Client: A phenylalanine sits among helical leucines and isoleucines at this site on a Bacteroidota acyltransferase.

The target is: MNSKLIYIYNLIRLLIPETSLFKIKNIFLRLCGVKIGDKTRICSSAKIVGNGDLTIGSDTWIGLNVMILSSEGVVVNIGNNVDIAPQVFIGTGSHELNTSGNRVAGKGSSKSIYIGDGTWVGARVVILPGVKIGKMCMIAAGSIVTKNVADYTMVGGVPAKEIKKLI

The starting minibinder, 70 residues long, is: DEALFKIKAAAKRDFGFTEEQAEDVVSFLRSLRENGVEDDDDLSEEQKKALKRVKKAFHEVKKKQGLPSN

Predicted structure:
Amino acid sequence: MNSKLIYIYNLIRLLIPETSLFKIKNIFLRLCGVKIGDKTRICSSAKIVGNGDLTIGSDTWIGLNVMILSSEGVVVNIGNNVDIAPQVFIGTGSHELNTSGNRVAGKGSSKSIYIGDGTWVGARVVILPGVKIGKMCMIAAGSIVTKNVADYTMVGGVPAKEIKKLI
Amino acid sequence: DEALFKIKAAAKRDFGFTEEQAEDVVSFLRSLRENGVEDDDDLSEEQKKALKRVKKAFHEVKKKQGLPSN
Repeated sequence: MNSKLIYIYNLIRLLIPETSLFKIKNIFLRLCGVKIGDKTRICSSAKIVGNGDLTIGSDTWIGLNVMILSSEGVVVNIGNNVDIAPQVFIGTGSHELNTSGNRVAGKGSSKSIYIGDGTWVGARVVILPGVKIGKMCMIAAGSIVTKNVADYTMVGGVPAKEIKKLI
Repeated sequence: DEALFKIKAAAKRDFGFTEEQAEDVVSFLRSLRENGVEDDDDLSEEQKKALKRVKKAFHEVKKKQGLPSN
């Protein structure tokens, strides 16, 4: 997606009520280079930033005040029929740890994030760079997901740990 | 209205929209707001034509800047 055009979308969304004009918002996002499937509903308060790739499937829900940051050279891929609850943070960017200089946040780095079809991400979840969440998962509210999550798995906590298999 | 002015200014100054292209975007948004359109299925034929001009404006700007069309 183009980071300059997405800035225009981030101004436009402020004019639109949270759950209004879902198709029009999706059209503007596609014009900015975001790939979005049919019937996906994105709340206006959700913020999308960066010049990396963003793909969102069909019939997916992006809740209030969700933040999606996709860095150059990587992708955020959100599948079909995914439910993203309010205030979830999805960010691909990080820094290498630098202990030989004057700041620990060293060279910038980025890793892709994947959320599989049918997964439910609870409110205020943080998804770290490089995480692949499988299909049909449940991520408990308030969790920090630091490692991959296998298909049909419930995880929770800080850091998130497996709670149970859903099948 | 202040938000529409900011959108127009940003489109022109930061992203290379012409005055006409930027006005196509803001006039479409103004039409939706002034007519209380909250449902995607309630666009008038005039608003559908305005949306086509918005799409064209974005494609022209992306082409001018060497950006992908999608």

Consultant: Every structure and outcome here comes from a prediction model, and real binding may differ. Each round edits the binder and is compared with the parent, the best design so far.

Client: The first round is Leu43Glu. This loop leucine only grazes target Ile24.

Consultant: The calculation strongly disfavors it. Glutamate grazes Ile24 too, so contacts explain little. A charge may be unwelcome beside that greasy side chain.

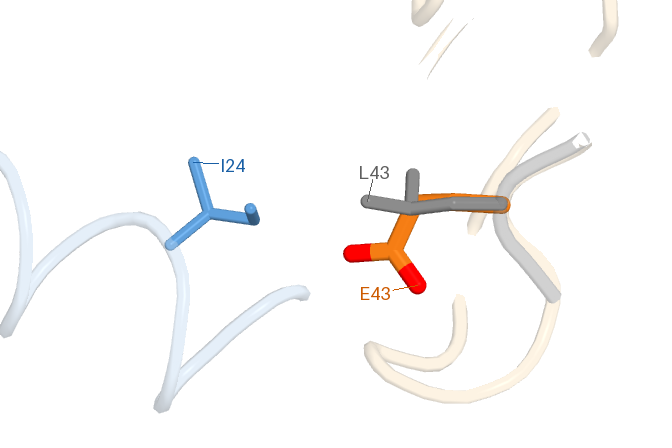
Leu43Glu beside target Ile24, with the old side chain gray, the new one orange and target residues blue. Each close-up shows one of several predicted models, with close polar atoms joined by dashes; a bond that most other predictions lack is treated as absent in the text.

Client: And Glu38Asp? This loop residue makes a backbone-to-backbone hydrogen bond with target Leu21.

Consultant: It is much less likely to bind, by the model. The bond disappears, and aspartate merely brushes target Ser20 and Leu21. Its short, charged side chain may shift the loop.

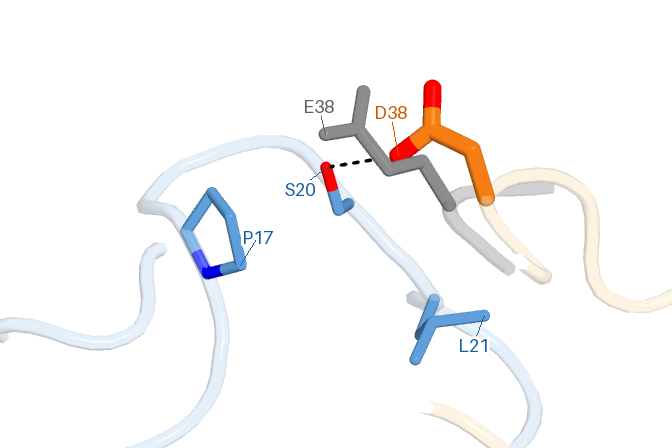
Glu38Asp with target Pro17, Ser20 and Leu21.

Client: What about Phe17Pro/Asp41Glu? Phe17 rests against target Ile8, and Asp41 forms a salt bridge with target Lys23.

Consultant: The pair underperforms badly in silico. The model cannot place the binder reliably, so the new contacts are unknown and neither edit can be singled out.

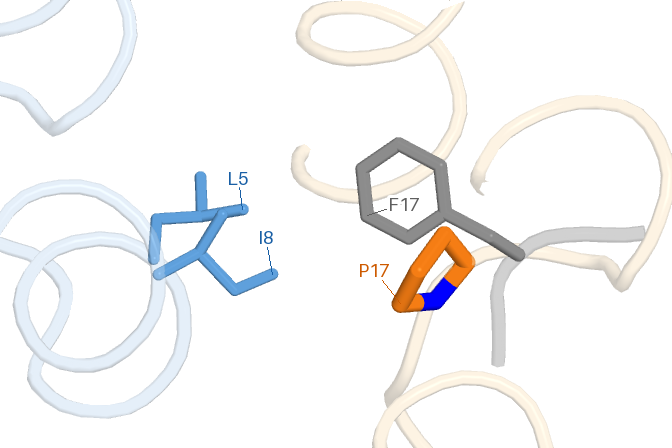
Phe17Pro with target Leu5 and Ile8.

Client: Next is Ala3Arg/Glu38Thr. Ala3, in the first helix, touches target Leu15, and Glu38 has that backbone bond to Leu21.

Consultant: This is favored by the calculation and becomes the parent. Arg3 keeps the Leu15 contact and hydrogen-bonds to the backbone of target Leu14. Thr38 retains the Leu21 bond while nestling against target Ser20. Either added contact could account for the gain.

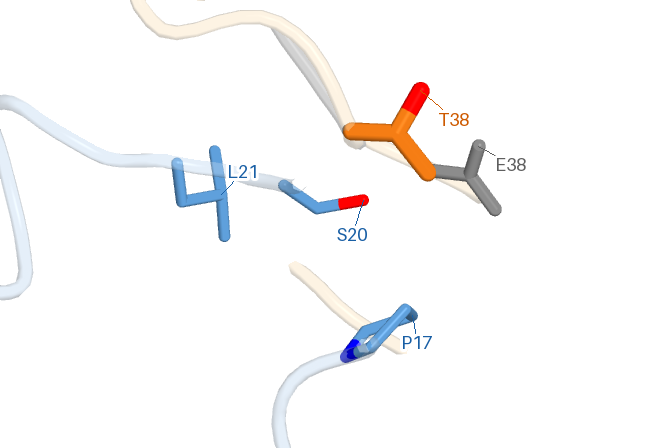
Glu38Thr with target Pro17, Ser20 and Leu21.

Client: How does Asp39Asn/His59Phe fare? Asp39 skims target Leu21, and His59 skims target Leu31.

Consultant: It comes out level in silico, so the parent stays. Asn39 remains marginal and Phe59 finds no lasting partner. Binder Leu43 gains target Ile24 while binder Lys6 loses target Leu11. Both edited positions seem peripheral.

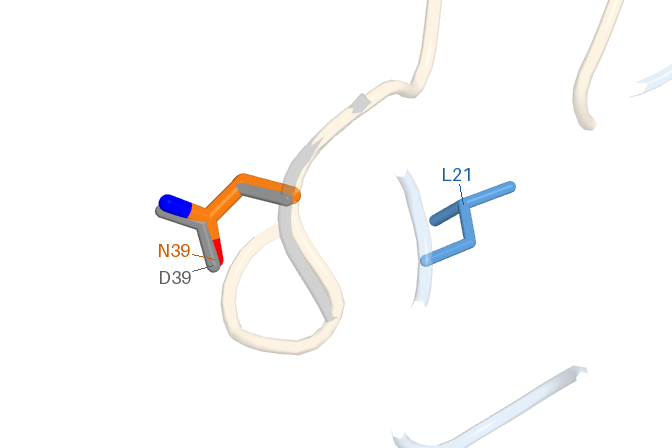
Asp39Asn beside target Leu21.

Client: Then Arg33Lys, in the second helix, where arginine hardly reaches target Leu15?

Consultant: The calculation is indifferent, and Arg33 is kept. Lysine makes no stable contact, but it preserves the charge and there was probably little to lose.

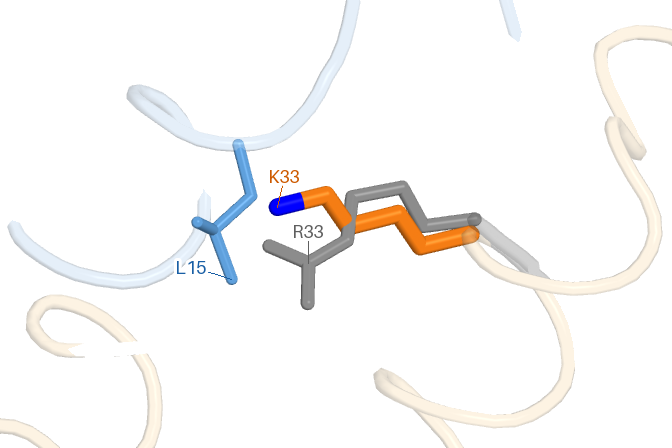
Arg33Lys near target Leu15.

Client: What of Phe28Met? The binder's Phe28, also in the second helix, lies against target Ile24 and the target's own Phe28.

Consultant: It is predicted to bind more weakly. Methionine holds target Phe28 but misses Ile24. Binder Phe17 also leaves target Leu5, though binder Asn70 picks up target Arg30. A flexible chain probably fills this space less well than a flat ring.

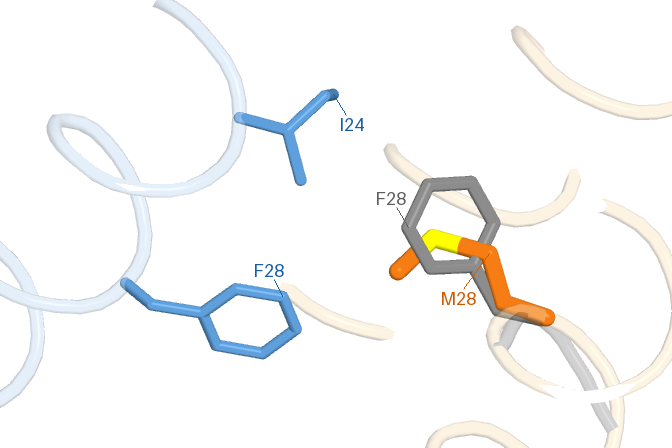
Phe28Met with target Ile24 and Phe28.

Client: And Phe28Tyr/His59Met, replacing that same ring and the histidine at the edge of target Leu31?

Consultant: Predicted binding is far weaker. Tyr28 touches target Phe28 but loses Ile24, and Met59 has no steady partner. A hydroxyl may suit this oily patch poorly, although the two edits are not separated.

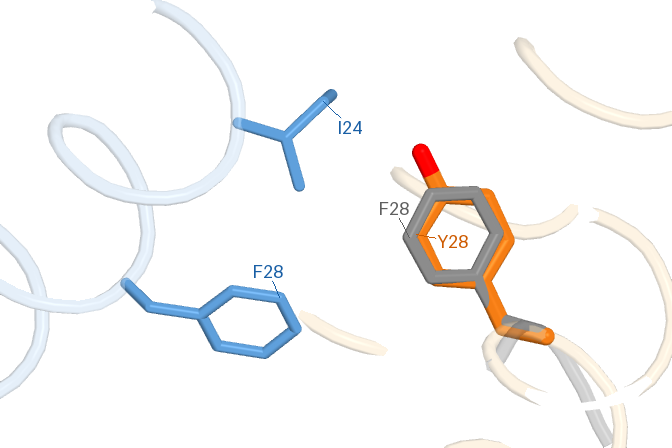
Phe28Tyr with target Ile24 and Phe28.

Client: Now Thr38Val/Phe58Trp. Thr38 meets target Ser20 and Leu21, and Phe58, in the third helix, sits among target Leu5, Phe28 and Leu31.

Consultant: The pair is heavily disfavored by the calculation. Valine keeps threonine's contacts. Tryptophan keeps phenylalanine's, adding target Ile8 and a hydrogen bond to the Leu31 backbone, while binder Phe17 loses Leu5. The larger ring may crowd its neighbors, but valine could share the blame.

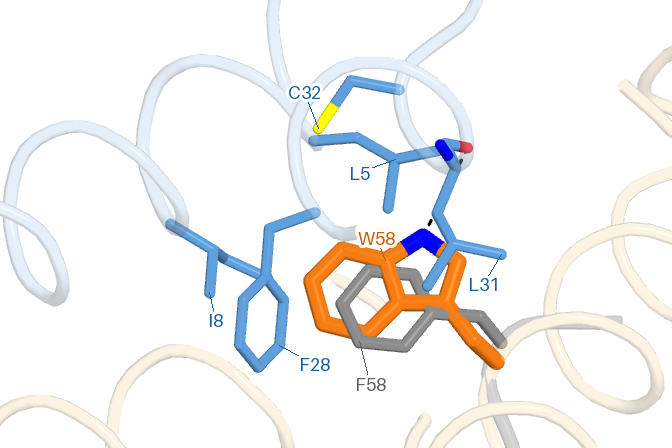
Phe58Trp with target Leu5, Ile8, Phe28, Leu31 and Cys32.

Client: What does Phe58Met do alone, in that pocket of target Leu5, Phe28 and Leu31?

Consultant: By the model, it is far less likely to bind. Methionine reaches Phe28 and Leu31 but not Leu5, and binder Lys6 slips off target Leu11. Hydrophobicity alone seems insufficient, and the pocket probably needs phenylalanine's shape.

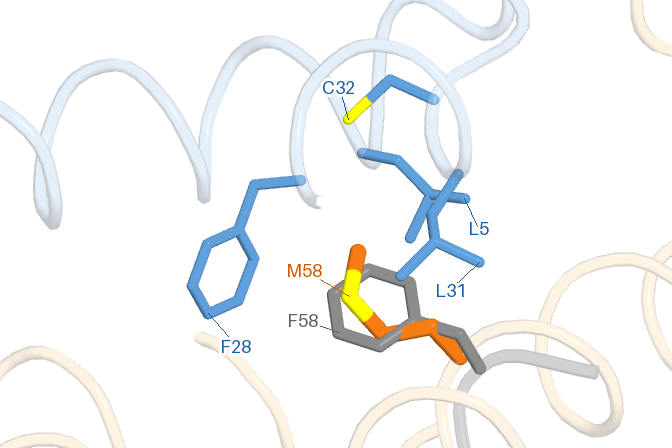
Phe58Met with target Leu5, Phe28, Leu31 and Cys32.

Client: And Lys62Trp? The lysine leans on target Leu5 and hydrogen-bonds to the backbone of target Leu31.

Consultant: Predicted binding is about the same, and the parent stands. Tryptophan spreads over target Asn2, Leu5, Leu31, Cys32 and Gly33, and binder Gln65 bonds to Asn2. Losing the Leu31 bond and binder Lys6's contact with target Leu11 may offset that wider coverage.

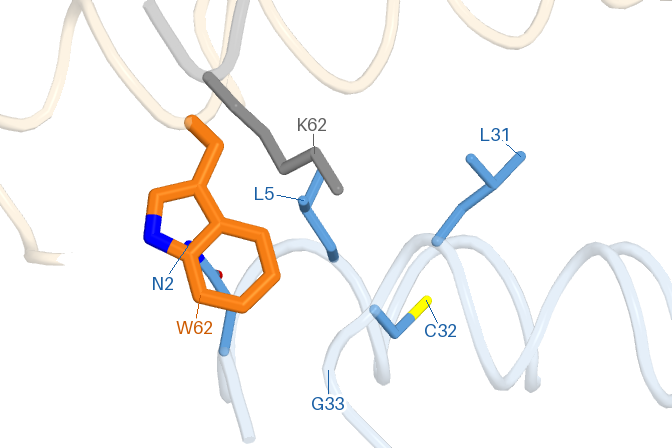
Lys62Trp with target Asn2, Leu5, Leu31, Cys32 and Gly33.

Client: Consider Phe15Trp/Phe58Tyr. In this parent, Phe15 of the first helix touches target Asn2, Lys4 and Leu5, while Phe58 fills its pocket.

Consultant: In silico, it underperforms by a wide margin. Trp15 moves onto target Leu5, Ile8, Phe28 and Leu31, and Tyr58 retains only Leu31, bonding to its backbone. Binder Arg3 loses its Leu14 bond, and binder Val54 loses target Phe28. The two bigger rings may compete for one pocket.

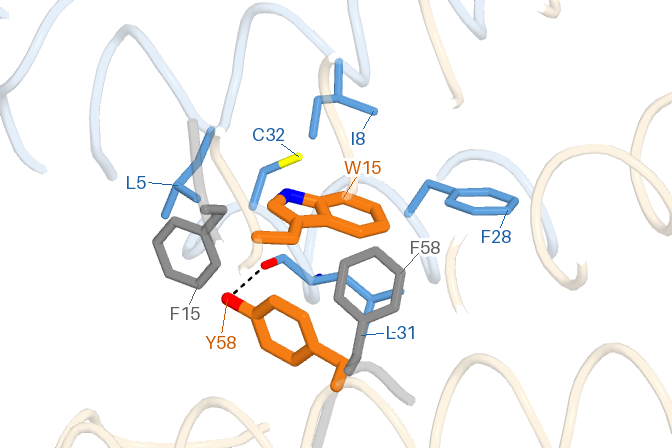
Phe15Trp/Phe58Tyr with target Leu5, Ile8, Phe28, Leu31 and Cys32, the old binder laid onto the new pose.

Client: What about Phe15Met, at the same spot by target Asn2, Lys4 and Leu5?

Consultant: It is predicted to bind more tightly and becomes the parent. Methionine keeps Lys4 and Leu5 and lets go of Asn2. No added contact explains the gain, but a slim, flexible chain may settle here more easily than a ring.

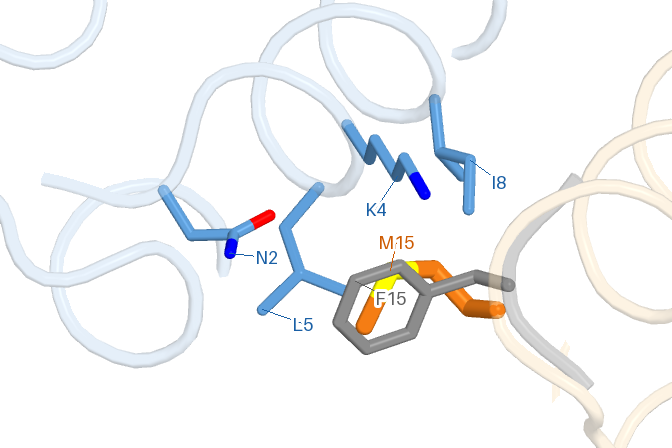
Phe15Met with target Asn2, Lys4, Leu5 and Ile8.

Client: Next, Ile7Trp/Asp40Lys. Ile7 contacts target Leu11, Ile12 and Leu15. Asp40, in a loop, touches target Leu21 and Lys23 and hydrogen-bonds to the backbone of Phe22, Lys23 and Ile24.

Consultant: The calculation disfavors it sharply. Trp7 trades Leu15 for target Ile8, bonding to its backbone. Lys40 lies along target Lys23, Ile24 and Ile27 without any of the old hydrogen bonds. Aspartate probably caps the exposed backbone NH groups where a target helix begins, which lysine cannot do. Tryptophan's bulk may hurt as well.

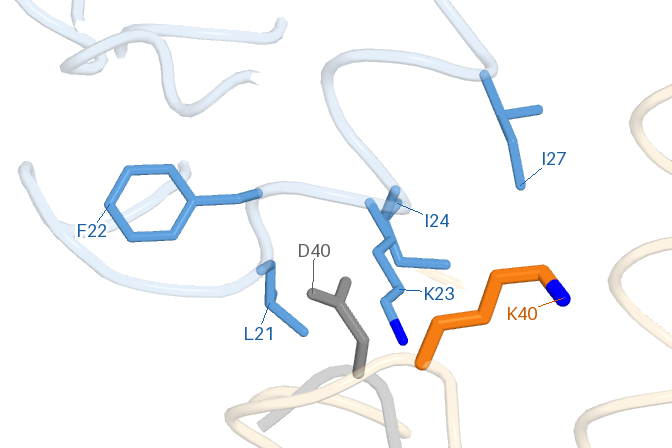
Asp40Lys with target Leu21, Phe22, Lys23, Ile24 and Ile27.

Client: And Phe28Trp/Phe58Gln? Both old rings touch target Phe28, one alongside Ile24 and the other alongside Leu5 and Leu31.

Consultant: This design is far less likely to bind, by the model, and no trustworthy pose emerges. Enlarging one ring while making the other position polar plausibly disrupts the hydrophobic center.

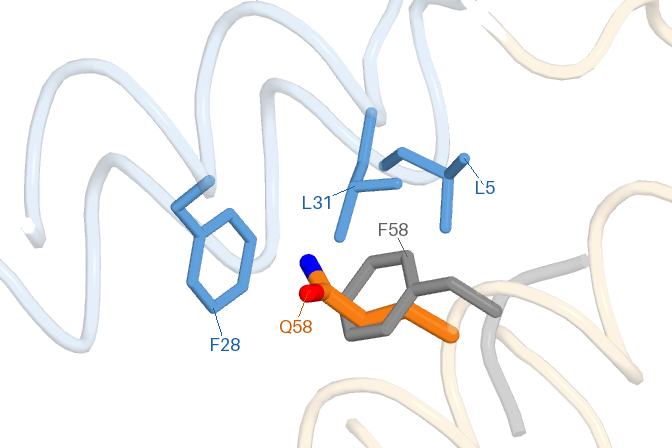
Phe58Gln with target Leu5, Phe28 and Leu31.

Client: How about Met15Tyr, where methionine rests on target Lys4 and Leu5?

Consultant: It underperforms the parent in silico. Tyrosine keeps Lys4 but swaps Leu5 for target Tyr7 and Ile8. Binder Ala10 loses Tyr7, and binder Thr38 loses target Ser20, despite some gains elsewhere. Again, a ring seems harder to accommodate here than methionine.

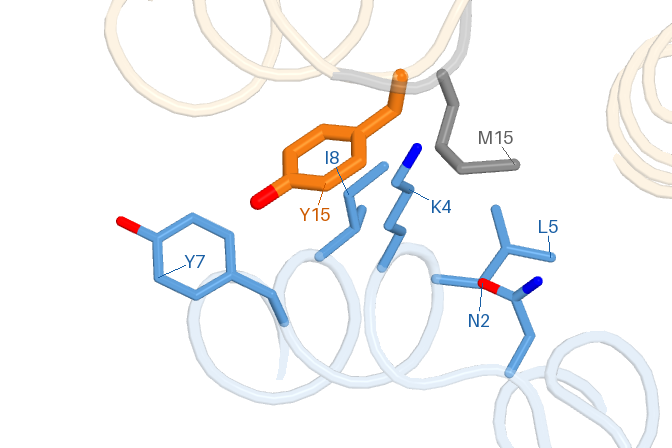
Met15Tyr with target Asn2, Lys4, Leu5, Tyr7 and Ile8.

Client: What happens with Phe58Arg, in the pocket lined by target Leu5, Phe28 and Leu31?

Consultant: The model predicts much weaker binding. Arginine touches only Leu31, bonding to its backbone, and binder Met15 moves from target Lys4 and Leu5 to Leu31. A charged group is probably a poor substitute for a ring that fits this nonpolar hollow.

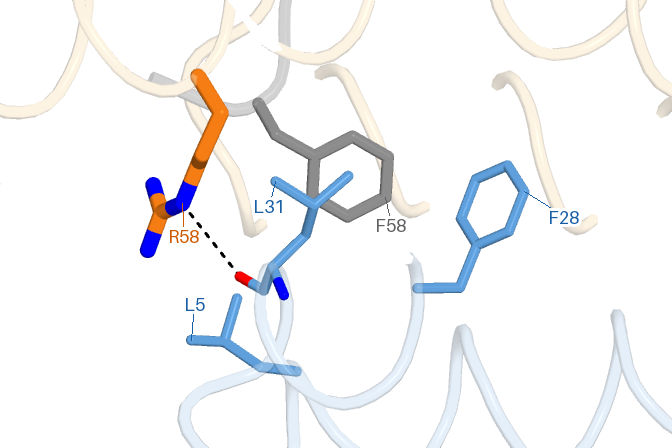
Phe58Arg with target Leu5, Phe28 and Leu31.

Client: And Ala10Gly/Asp40Ser? Ala10 touches target Tyr7, and Asp40 bonds to the target backbone from Phe22 to Ile24.

Consultant: The pair is disfavored by the calculation. Glycine loses Tyr7 and may loosen the binder's first helix. Serine keeps the bonds to Lys23 and Ile24 but drops Phe22 and the Leu21 contact, suggesting a partial cap. Either edit could be responsible.

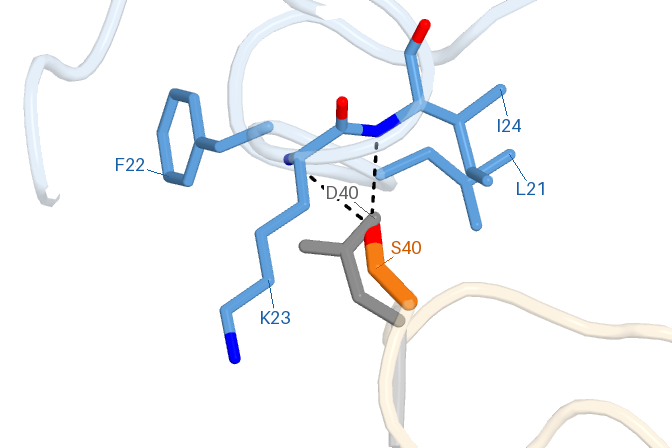
Asp40Ser with target Leu21, Phe22, Lys23 and Ile24.

Client: What about Asp40Asn/Asn70Met? Asp40 has those backbone bonds, and the terminal Asn70 just brushes target Arg30 and Gly33.

Consultant: It underperforms severely in silico. Met70 settles against target Arg30 and Leu31, but Asn40 has no lasting contact. Binder Thr38 loses target Ser20 and Leu21, with binder Asp39 bonding to Leu21 instead. The loop may need aspartate's charge to stay in register, though Met70 could contribute.

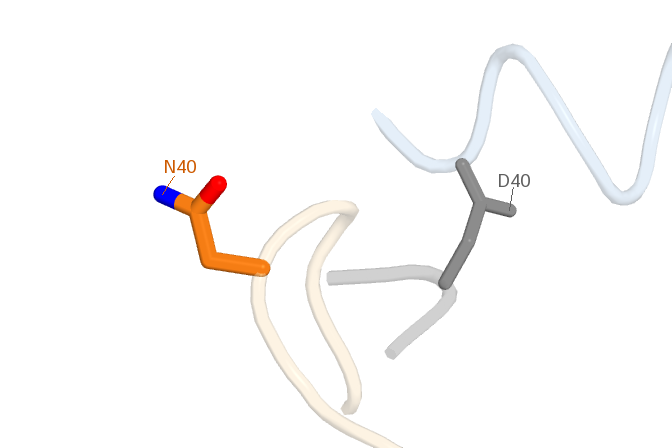
Asp40Asn, with the old binder laid onto the new pose and no target residue close enough to be drawn.

Client: Which design comes out best overall?

Consultant: The one carrying Ala3Arg/Phe15Met/Glu38Thr. It is predicted to bind much more tightly than the start, and the model is confident of its interface.

Its sequence is: DERLFKIKAAAKRDMGFTEEQAEDVVSFLRSLRENGVTDDDDLSEEQKKALKRVKKAFHEVKKKQGLPSN

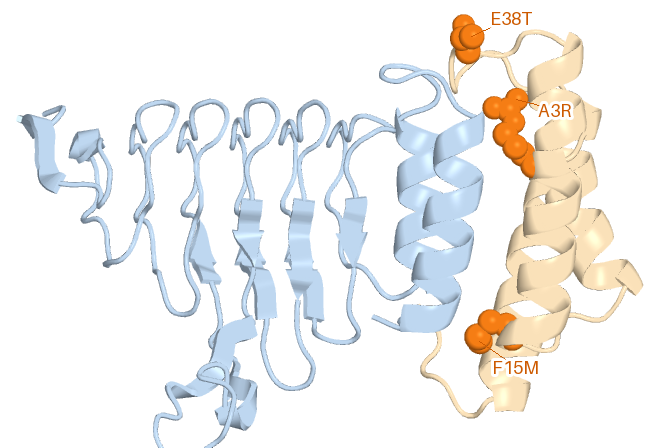
The final complex, with the target pale blue, the binder pale orange and side chains that differ from the start as orange spheres.

Client: So what does this target want from a binder?

Consultant: The predictions favor a fitted hydrophobic center, with binder phenylalanines at 28 and 58 meeting target Phe28 and its neighbors Ile24, Leu5 and Leu31. Binder Leu4, Ile7 and Leu29 extend that nonpolar surface over target Leu11, Ile12 and Leu15. At binder position 15, flexible methionine is preferred to a ring.

Around the center, they favor Asp40 against the backbone of target Phe22 to Ile24, with Asp41 beside target Lys23, although neither was edited alone. Binder Arg3 and Thr38 are favored as a pair, bonding to the backbone of target Leu14 and Leu21. Binder positions 33, 39, 59 and 62 look more tolerant.

The predictions argue against replacing either central phenylalanine, putting glutamate at 43 or aspartate at 38, and adding bulk merely to touch more of the target.